# Reading a nanobody interface on HypA

The surface this nanobody covers is a set of short strands and adjoining loops on the archaeal hydrogenase maturation factor HypA, where hydrophobic side chains lie among polar and charged ones. Every structure and binding effect here is a computed prediction, with no experiment behind it.

Target sequence: MHDAVIAKSILRDLEQYGSIKKAYLEIGELFGIEPDHLLEHLKEVSDIEFDVVQSKSEVICKDCKFKGQANITMRMHDFVLYDCPKCGSSVEVIKGDKIIIVKVEK

Starting nanobody: DVQLVESGGGSVQAGGSLRLSCAASGKLSSIRAVGWFRQAPGKEREGVAAGYTRSGTFYYADSVKGRFTVSLDNAENTVYLQMNSLKPEDTALYYCAARLPRGNSYPYPIPADYWGQGTQVTVSS

Here is the predicted structure of the unmutated complex.
Amino acid sequence: MHDAVIAKSILRDLEQYGSIKKAYLEIGELFGIEPDHLLEHLKEVSDIEFDVVQSKSEVICKDCKFKGQANITMRMHDFVLYDCPKCGSSVEVIKGDKIIIVKVEK
Amino acid sequence: DVQLVESGGGSVQAGGSLRLSCAASGKLSSIRAVGWFRQAPGKEREGVAAGYTRSGTFYYADSVKGRFTVSLDNAENTVYLQMNSLKPEDTALYYCAARLPRGNSYPYPIPADYWGQGTQVTVSS
Repeated sequence: MHDAVIAKSILRDLEQYGSIKKAYLEIGELFGIEPDHLLEHLKEVSDIEFDVVQSKSEVICKDCKFKGQANITMRMHDFVLYDCPKCGSSVEVIKGDKIIIVKVEK
Repeated sequence: DVQLVESGGGSVQAGGSLRLSCAASGKLSSIRAVGWFRQAPGKEREGVAAGYTRSGTFYYADSVKGRFTVSLDNAENTVYLQMNSLKPEDTALYYCAARLPRGNSYPYPIPADYWGQGTQVTVSS
């Protein structure tokens, strides 16, 4: 459900570029889909070639002022449990919780 | 080392309820995070709920949100999964898993440090 909805949303966003042959996607490590799973769903519904890579997160801990990559405590199928690697408190995400279209090739 | 033992599985009709238990060999306060995972035949294992033992805050997969609830019993060192409004698609082997403090947050992290053996839940229509 989540994976198919995500794939359709990406394809809708790609329509703004017109006819394309290849798209490059970046999945933040805190986003709850694995690159290979997303790729499988995209291939089922599109002839566009996809390059999908995972990116590191950046978070800020308001408790201990840590700034850097999140500590991933558990990776579930459709969500990620994460916190501050220094003190274990919840963190504010600066980046790494989204899927980004990096570029396209026509 | 932490040992986790699940129990409470069984067969139930759709719409029914079950409560799974996960007994830990040590104090729950020595475990940073706990989670419930499930694996149906021929499918990949998926996480359905996870959270932090200290705060008692739990998060749920969309497929079980509103139907499943995790709770802790610190006196019994036990984690519970209350499953309500069960559906045939909830049929799976259910595992409890634990992450210890200062777990590895590597680019390819393991999902958890310790796993139970699993308890079968079967939901018939």

Numbering runs sequentially along each chain and follows no antibody scheme. Each step alters the best design so far.

## CDR2 and the CDR3 rim

Q: How would you categorise A112F: affinity-enhancing, affinity-reducing or affinity-neutral?

A: Strongly affinity-reducing, by prediction. Binder Ala112 in CDR3 only grazes target Met74, and with phenylalanine the nanobody cannot be placed reliably. There may be too little room for a ring, and alanine stays.

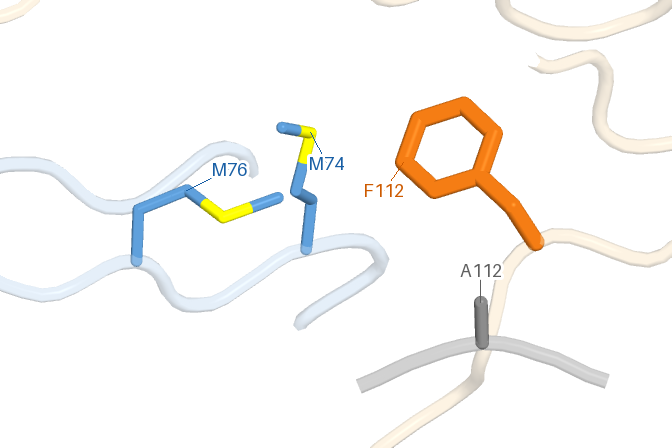
A112F beside target Met74 and Met76, with the old side chain gray, the new one orange and target residues blue. In every panel, a dashed line is a polar contact in that particular model; some don't hold up in repeat predictions, and the text doesn't count them.

Q: Weaker or stronger: the binder with G51R/Y52F?

A: Much weaker in the model, so both are discarded. In CDR2, binder Gly51 brushes target Leu81. Binder Tyr52 rests against target Leu81 and Asp83 and hydrogen-bonds to Thr73, Asp83 and the Tyr82 backbone. The variant has no dependable bound structure, which could reflect the missing hydroxyl, the bulky arginine or both.

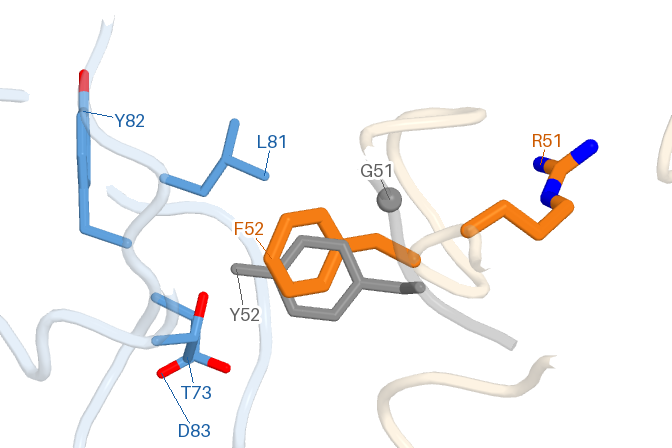
G51R/Y52F with target Thr73, Leu81, Tyr82 and Asp83.

Q: Does G35S/A112Y leave binding better or worse than in the best design so far?

A: Far worse, as computed, and neither is kept. Binder Gly35 in CDR1 and Ala112 both lightly touch target Met74, and enlarging them leaves the complex uncertain. Crowding at binder position 112 again fits, though the serine may contribute.

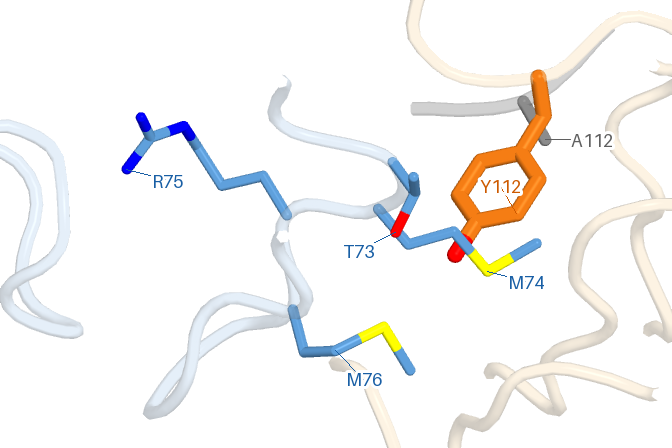
A112Y laid onto the earlier design's pose, with target Thr73, Met74, Arg75 and Met76.

Q: Is S105Y/P111K affinity-enhancing, affinity-reducing or affinity-neutral?

A: About neutral in predicted affinity, so the starting design stands. In CDR3, binder Ser105 skims target Asn71 and Ile72, while tyrosine skims only Asn71. Binder Pro111 grazes target Thr73, Met74 and Arg75, while lysine finds no lasting contact. These light touches seem to matter little.

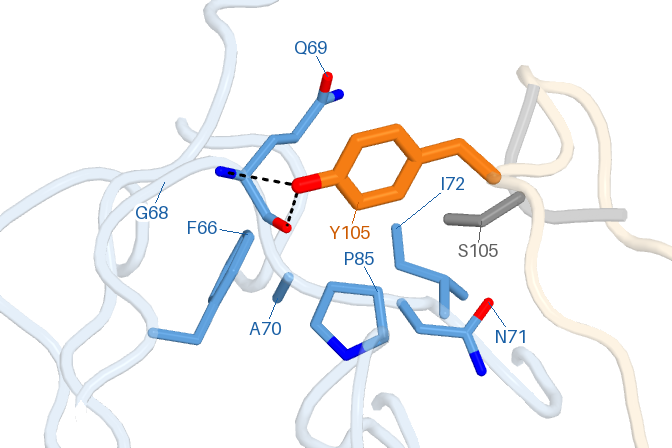
S105Y among target residues including Ala70, Asn71, Ile72 and Pro85.

Q: Is the binder weaker or stronger with Y52P/P111R?

A: Predicted to be weaker, so the pair is dropped. No reliable placement emerges to show new contacts. Proline lacks the aromatic ring and hydroxyl that binder Tyr52 presents to target Leu81 and Asp83, a plausible cost that cannot be separated from the arginine's effect.

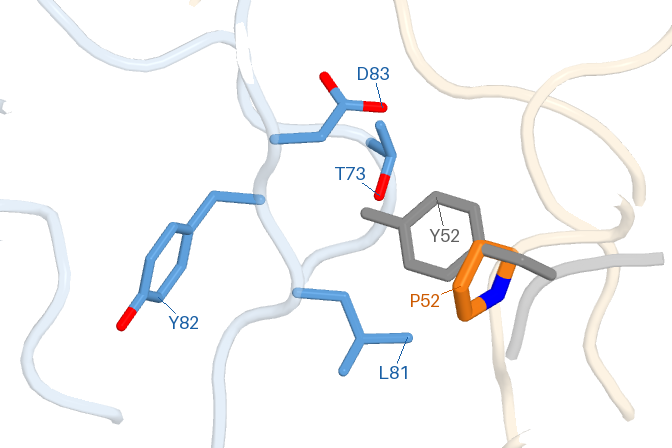
Y52P with target Thr73, Leu81, Tyr82 and Asp83.

## CDR1 and CDR3 along the target's Thr73 strand

Q: Tell me whether I110D leaves binding better or worse than in the best design so far.

A: Better, by prediction, and I110D is carried forward. Neither isoleucine nor aspartate at this CDR3 position steadily contacts the target, so direct contacts do not explain the gain. Binder Arg99 now leans on target Met74, which may reflect a shift in the loop.

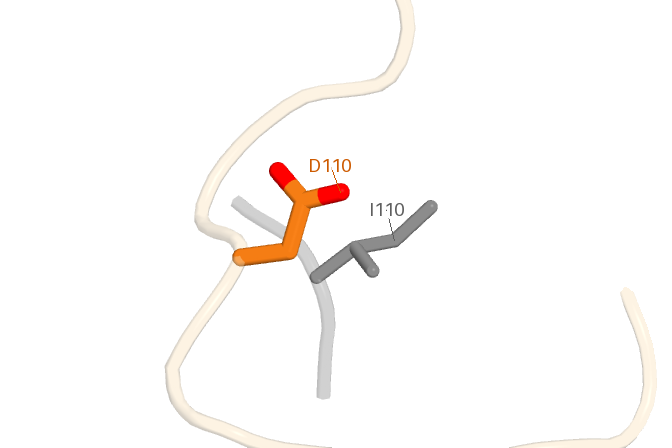
I110D, with no target residue near enough to be drawn.

Q: Categorise R32K/P111T: does it enhance affinity, reduce it or leave it alone?

A: It enhances computed affinity, and both substitutions join I110D. In CDR1, binder Arg32 forms a salt bridge with target Asp83 and a hydrogen bond to the Gly88 backbone. The shorter lysine keeps the bridge but lies against target Thr73 and hydrogen-bonds there, as binder Tyr52 loses its own Thr73 bond. Binder Thr111 grazes the same residues as proline did. The visible change centres on lysine, but neither substitution is tested alone.

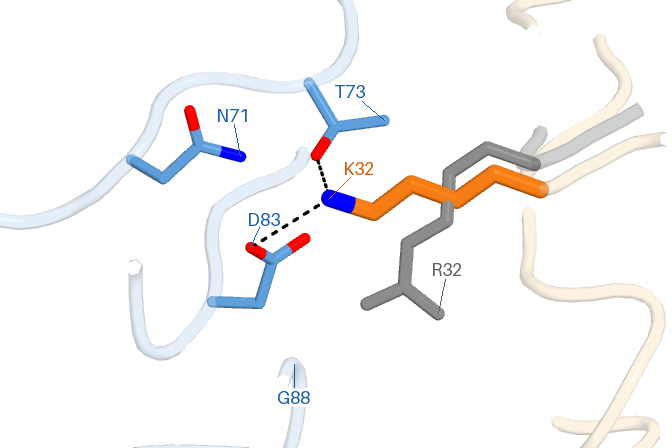
R32K with target Asn71, Thr73, Asp83 and Gly88.

Q: Weaker or stronger: the binder carrying G103S/T111G?

A: Weaker in the model, and it is set aside. In CDR3, position 103 loses a faint contact with target Asn71, and position 111 with Arg75. Yet contacts appear elsewhere, including a backbone hydrogen bond between binder Asp110 and target Arg75, so the contacts explain the decline poorly.

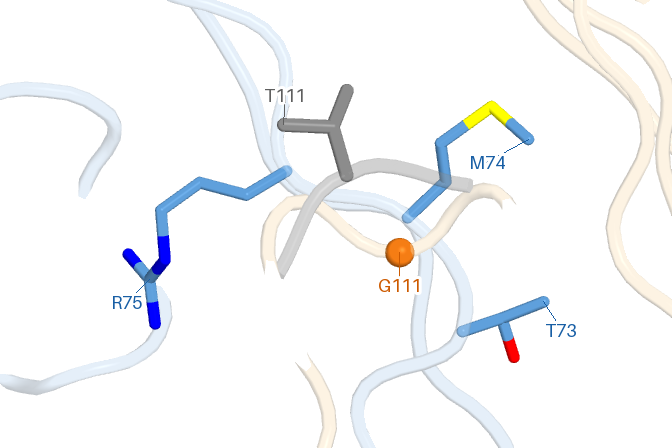
T111G with target Thr73, Met74 and Arg75.

Q: With A33I/A50M, is binding better or worse than in the best design so far?

A: Predicted to be far worse, so both alanines stay. Binder Ala33 in CDR1 brushes target Thr73, Met74 and Leu81, and binder Ala50 in CDR2 nestles against target Met76 and Phe79. With larger side chains, no trustworthy complex forms. This hydrophobic patch may have no spare room at one or both sites.

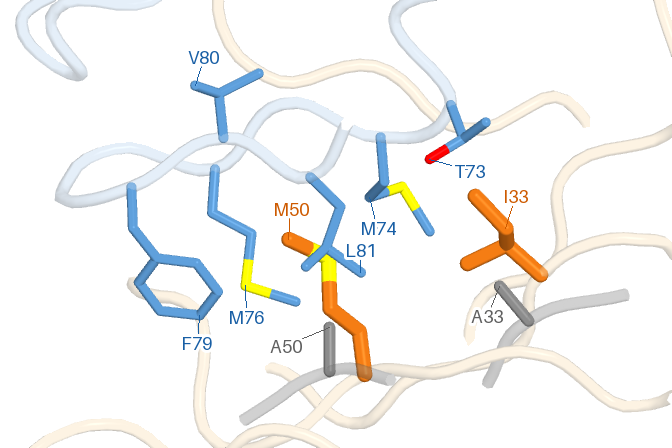
A33I/A50M with target residues including Met74, Met76, Phe79 and Leu81.

Q: Which category fits N104T/T111G: affinity-enhancing, affinity-reducing or affinity-neutral?

A: Roughly affinity-neutral as modelled, and it is not adopted. Binder position 104 in CDR3 grazes target Asn71 either way, Gly111 again loses touch with target Arg75, and binder Ala50 gains target Leu81. Glycine's tolerance here suggests, without proving, that G103S drove the earlier decline.

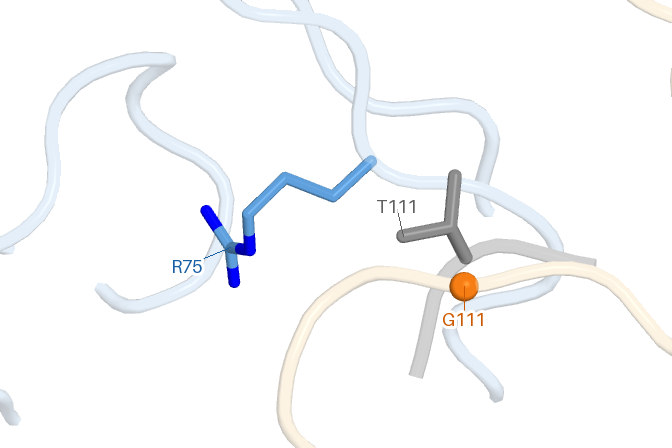
T111G beside target Arg75.

## The face over target Thr73, Phe79 and Leu81

Q: Does Y52H/Y59D make the binder weaker or stronger?

A: Neither; predicted binding is similar, and both CDR2 tyrosines stay. Binder His52 gives up the hydrogen bonds to target Tyr82 and Asp83, but bonds to Thr73 and rests on Leu81 and Tyr82. Binder Asp59 keeps tyrosine's contact with target Phe79 but loses Leu81. Histidine's flat, polar ring may stand in for tyrosine, perhaps helped by new contacts from binder Lys32, Ala33 and Ala50.

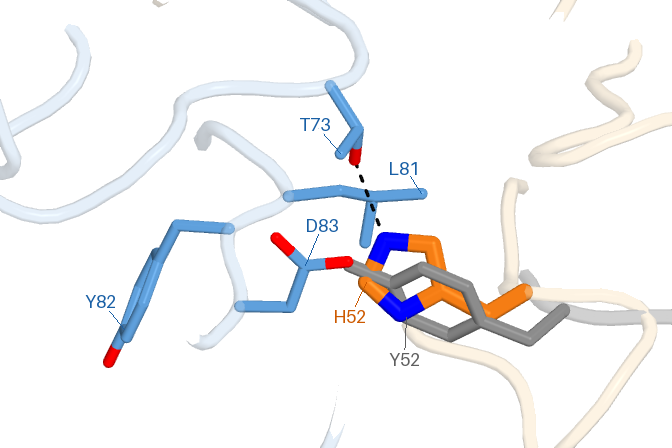
Y52H with target Thr73, Leu81, Tyr82 and Asp83.

Q: Does R99L bind better or worse than the best design so far?

A: Far worse, by computation, so arginine stays. Binder Arg99 in CDR3 lies against target Thr73 and hydrogen-bonds to its backbone. The leucine variant cannot be positioned with confidence, plausibly because leucine lacks arginine's reach and side-chain hydrogen-bond donors.

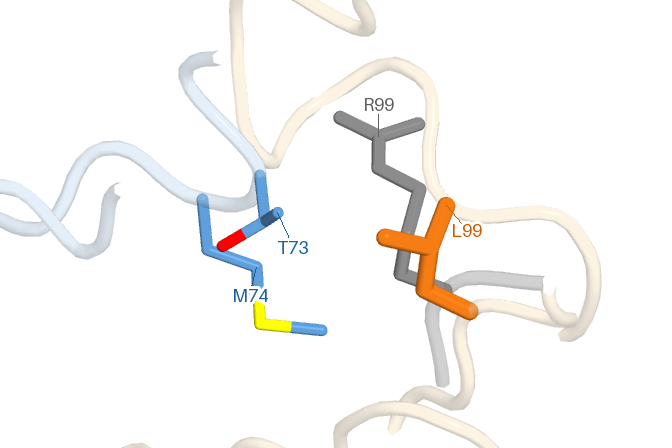
R99L with target Thr73 and Met74.

Q: Categorise Y52I: affinity-enhancing, affinity-reducing or affinity-neutral?

A: Sharply affinity-reducing in the prediction, and it is rejected. Binder Tyr52 presses against target Thr73, Leu81 and Asp83, whereas isoleucine only skims them and loses the hydrogen bonds. Binder Ala50 gains target Leu81 without rescuing the design. Hydrophobicity alone seems insufficient at position 52.

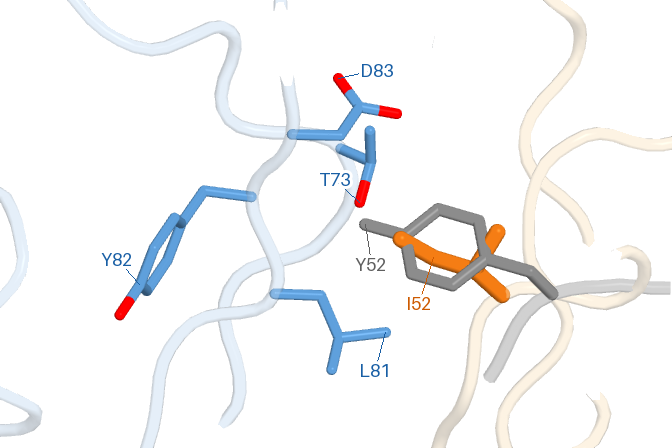
Y52I with target Thr73, Leu81, Tyr82 and Asp83.

Q: Weaker or stronger: the binder with Y59I/N104E?

A: Neither, as modelled, so the design is unchanged. Binder Ile59 holds target Phe79 but loses Leu81, as aspartate did, and binder Glu104 still grazes target Asn71. Other changes may cancel out: binder Gly47 gains a backbone hydrogen bond with target Met76, while binder Ala50 loses target Phe79 and binder Glu46 nears the like-charged target Asp78.

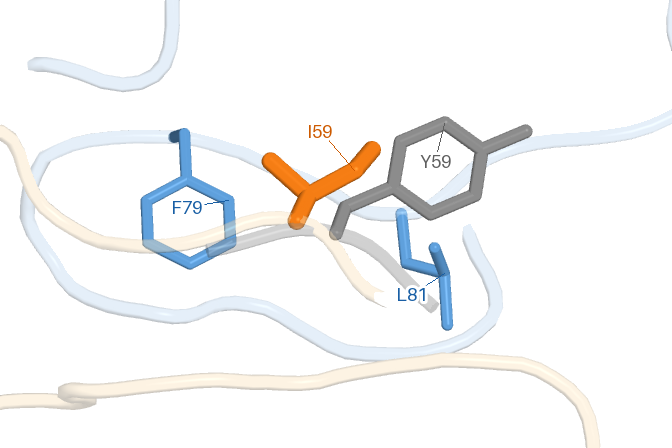
Y59I with target Phe79 and Leu81.

## Around target Arg75 and Asp83

Q: Tell me whether Y108D/T111N leaves binding better or worse than in the best design so far.

A: Better, by prediction, and both are carried forward. In CDR3, binder Tyr108 hydrogen-bonds to target Gln54 and leans on Arg75, while binder Thr111 brushes the target's Thr73 strand. Neither replacement keeps a steady contact. Instead, binder framework residues Glu46 and Gly47 gain hydrogen bonds to target His77, and binder Ala50 reaches target Leu81. The nanobody may settle differently, though neither substitution can take sole credit.

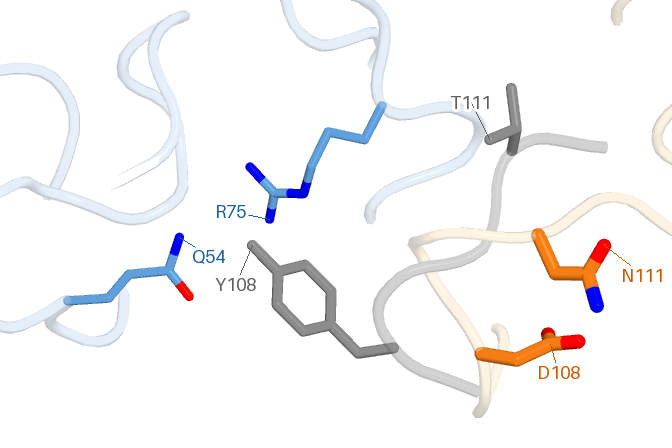
Y108D/T111N with target Gln54 and Arg75.

Q: Is K32I affinity-enhancing, affinity-reducing or affinity-neutral?

A: Strongly affinity-reducing, as computed, so lysine stays. Binder Lys32 forms a salt bridge with target Asp83, whereas isoleucine merely brushes target Thr73. Binder Ser105 also loses its packing against target Asn71. Since arginine makes the bridge too, a long, positive side chain probably suits this site.

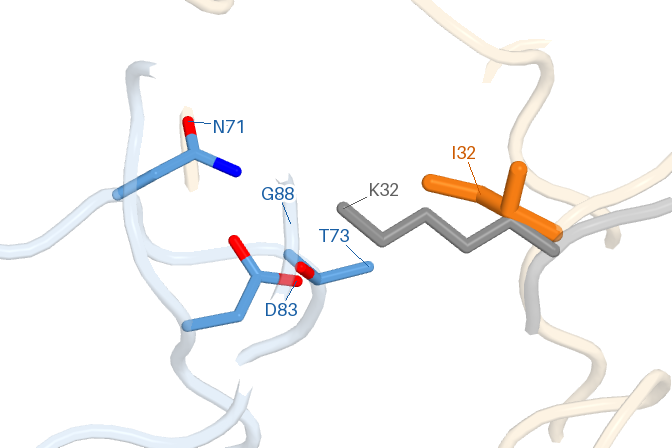
K32I with target Asn71, Thr73, Asp83 and Gly88.

Q: Is the binder weaker or stronger with Y52M/S105T?

A: Much weaker in the model, and neither is kept. Binder Met52 lies against target Thr73 and Asp83 but loses tyrosine's hydrogen bonds and Leu81 packing. Binder Ser105 sits against target Asn71, whereas threonine only grazes Ala70, Asn71 and Pro85. Either loss could matter.

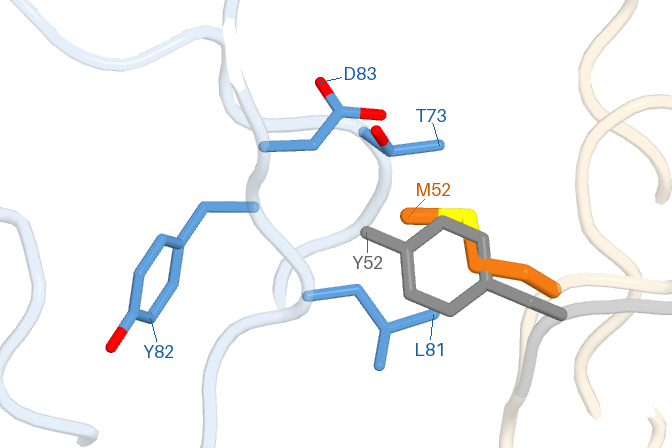
Y52M with target Thr73, Leu81, Tyr82 and Asp83.

Q: Does Y52K leave binding better or worse than in the best design so far?

A: Predicted to be far worse, so tyrosine stays. Binder Lys52 keeps the bond to the target's Tyr82 backbone and even forms a salt bridge with Asp83. However, it no longer covers target Thr73 and Leu81, and binder Ser105 loses its packing against target Asn71. Charge pairing apparently cannot replace the ring.

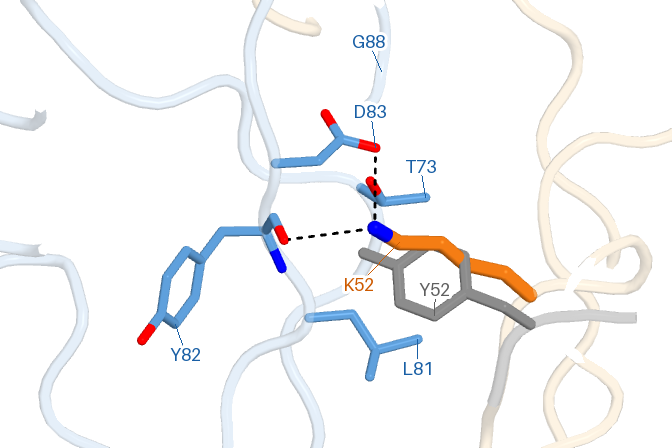
Y52K with target Thr73, Leu81, Tyr82, Asp83 and Gly88.

## The whole interface

The best design overall carries R32K/Y108D/I110D/P111N. It is predicted to bind far better than the start, with moderate confidence in its modelled interface.

Final nanobody: DVQLVESGGGSVQAGGSLRLSCAASGKLSSIKAVGWFRQAPGKEREGVAAGYTRSGTFYYADSVKGRFTVSLDNAENTVYLQMNSLKPEDTALYYCAARLPRGNSYPDPDNADYWGQGTQVTVSS

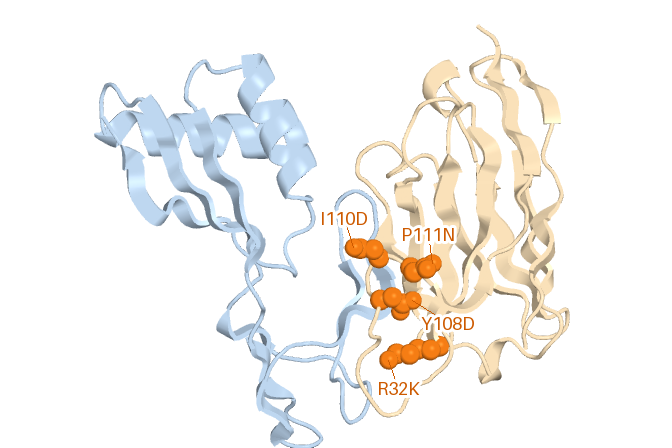
The final complex, with the target pale blue, the binder pale orange and side chains that differ from the start as orange spheres.

The predictions favor a binder anchored around target Thr73, Leu81 and Asp83. Binder position 32 calls for a positive side chain to pair with target Asp83, and position 99 for arginine reaching the target's Thr73 backbone. Binder position 52 appears to need a flat, polar ring: tyrosine serves, and histidine is tolerated alongside Y59D. Binder Phe37, Ala50 and Tyr59 cover the hydrophobic patch of target Met76, Phe79 and Leu81, with some latitude at position 59.

At the rim, the favored design has binder Glu46 and Gly47 bonded to target His77, and small polar or acidic side chains at binder positions 108, 110 and 111. Its Asp110 ends up in a salt bridge with target Arg75, despite lying near target Glu34.

The predictions argue against aliphatic replacements at binder positions 32 and 99, non-aromatic side chains at 52, large rings at 112, and enlarging Ala33 and Ala50 together.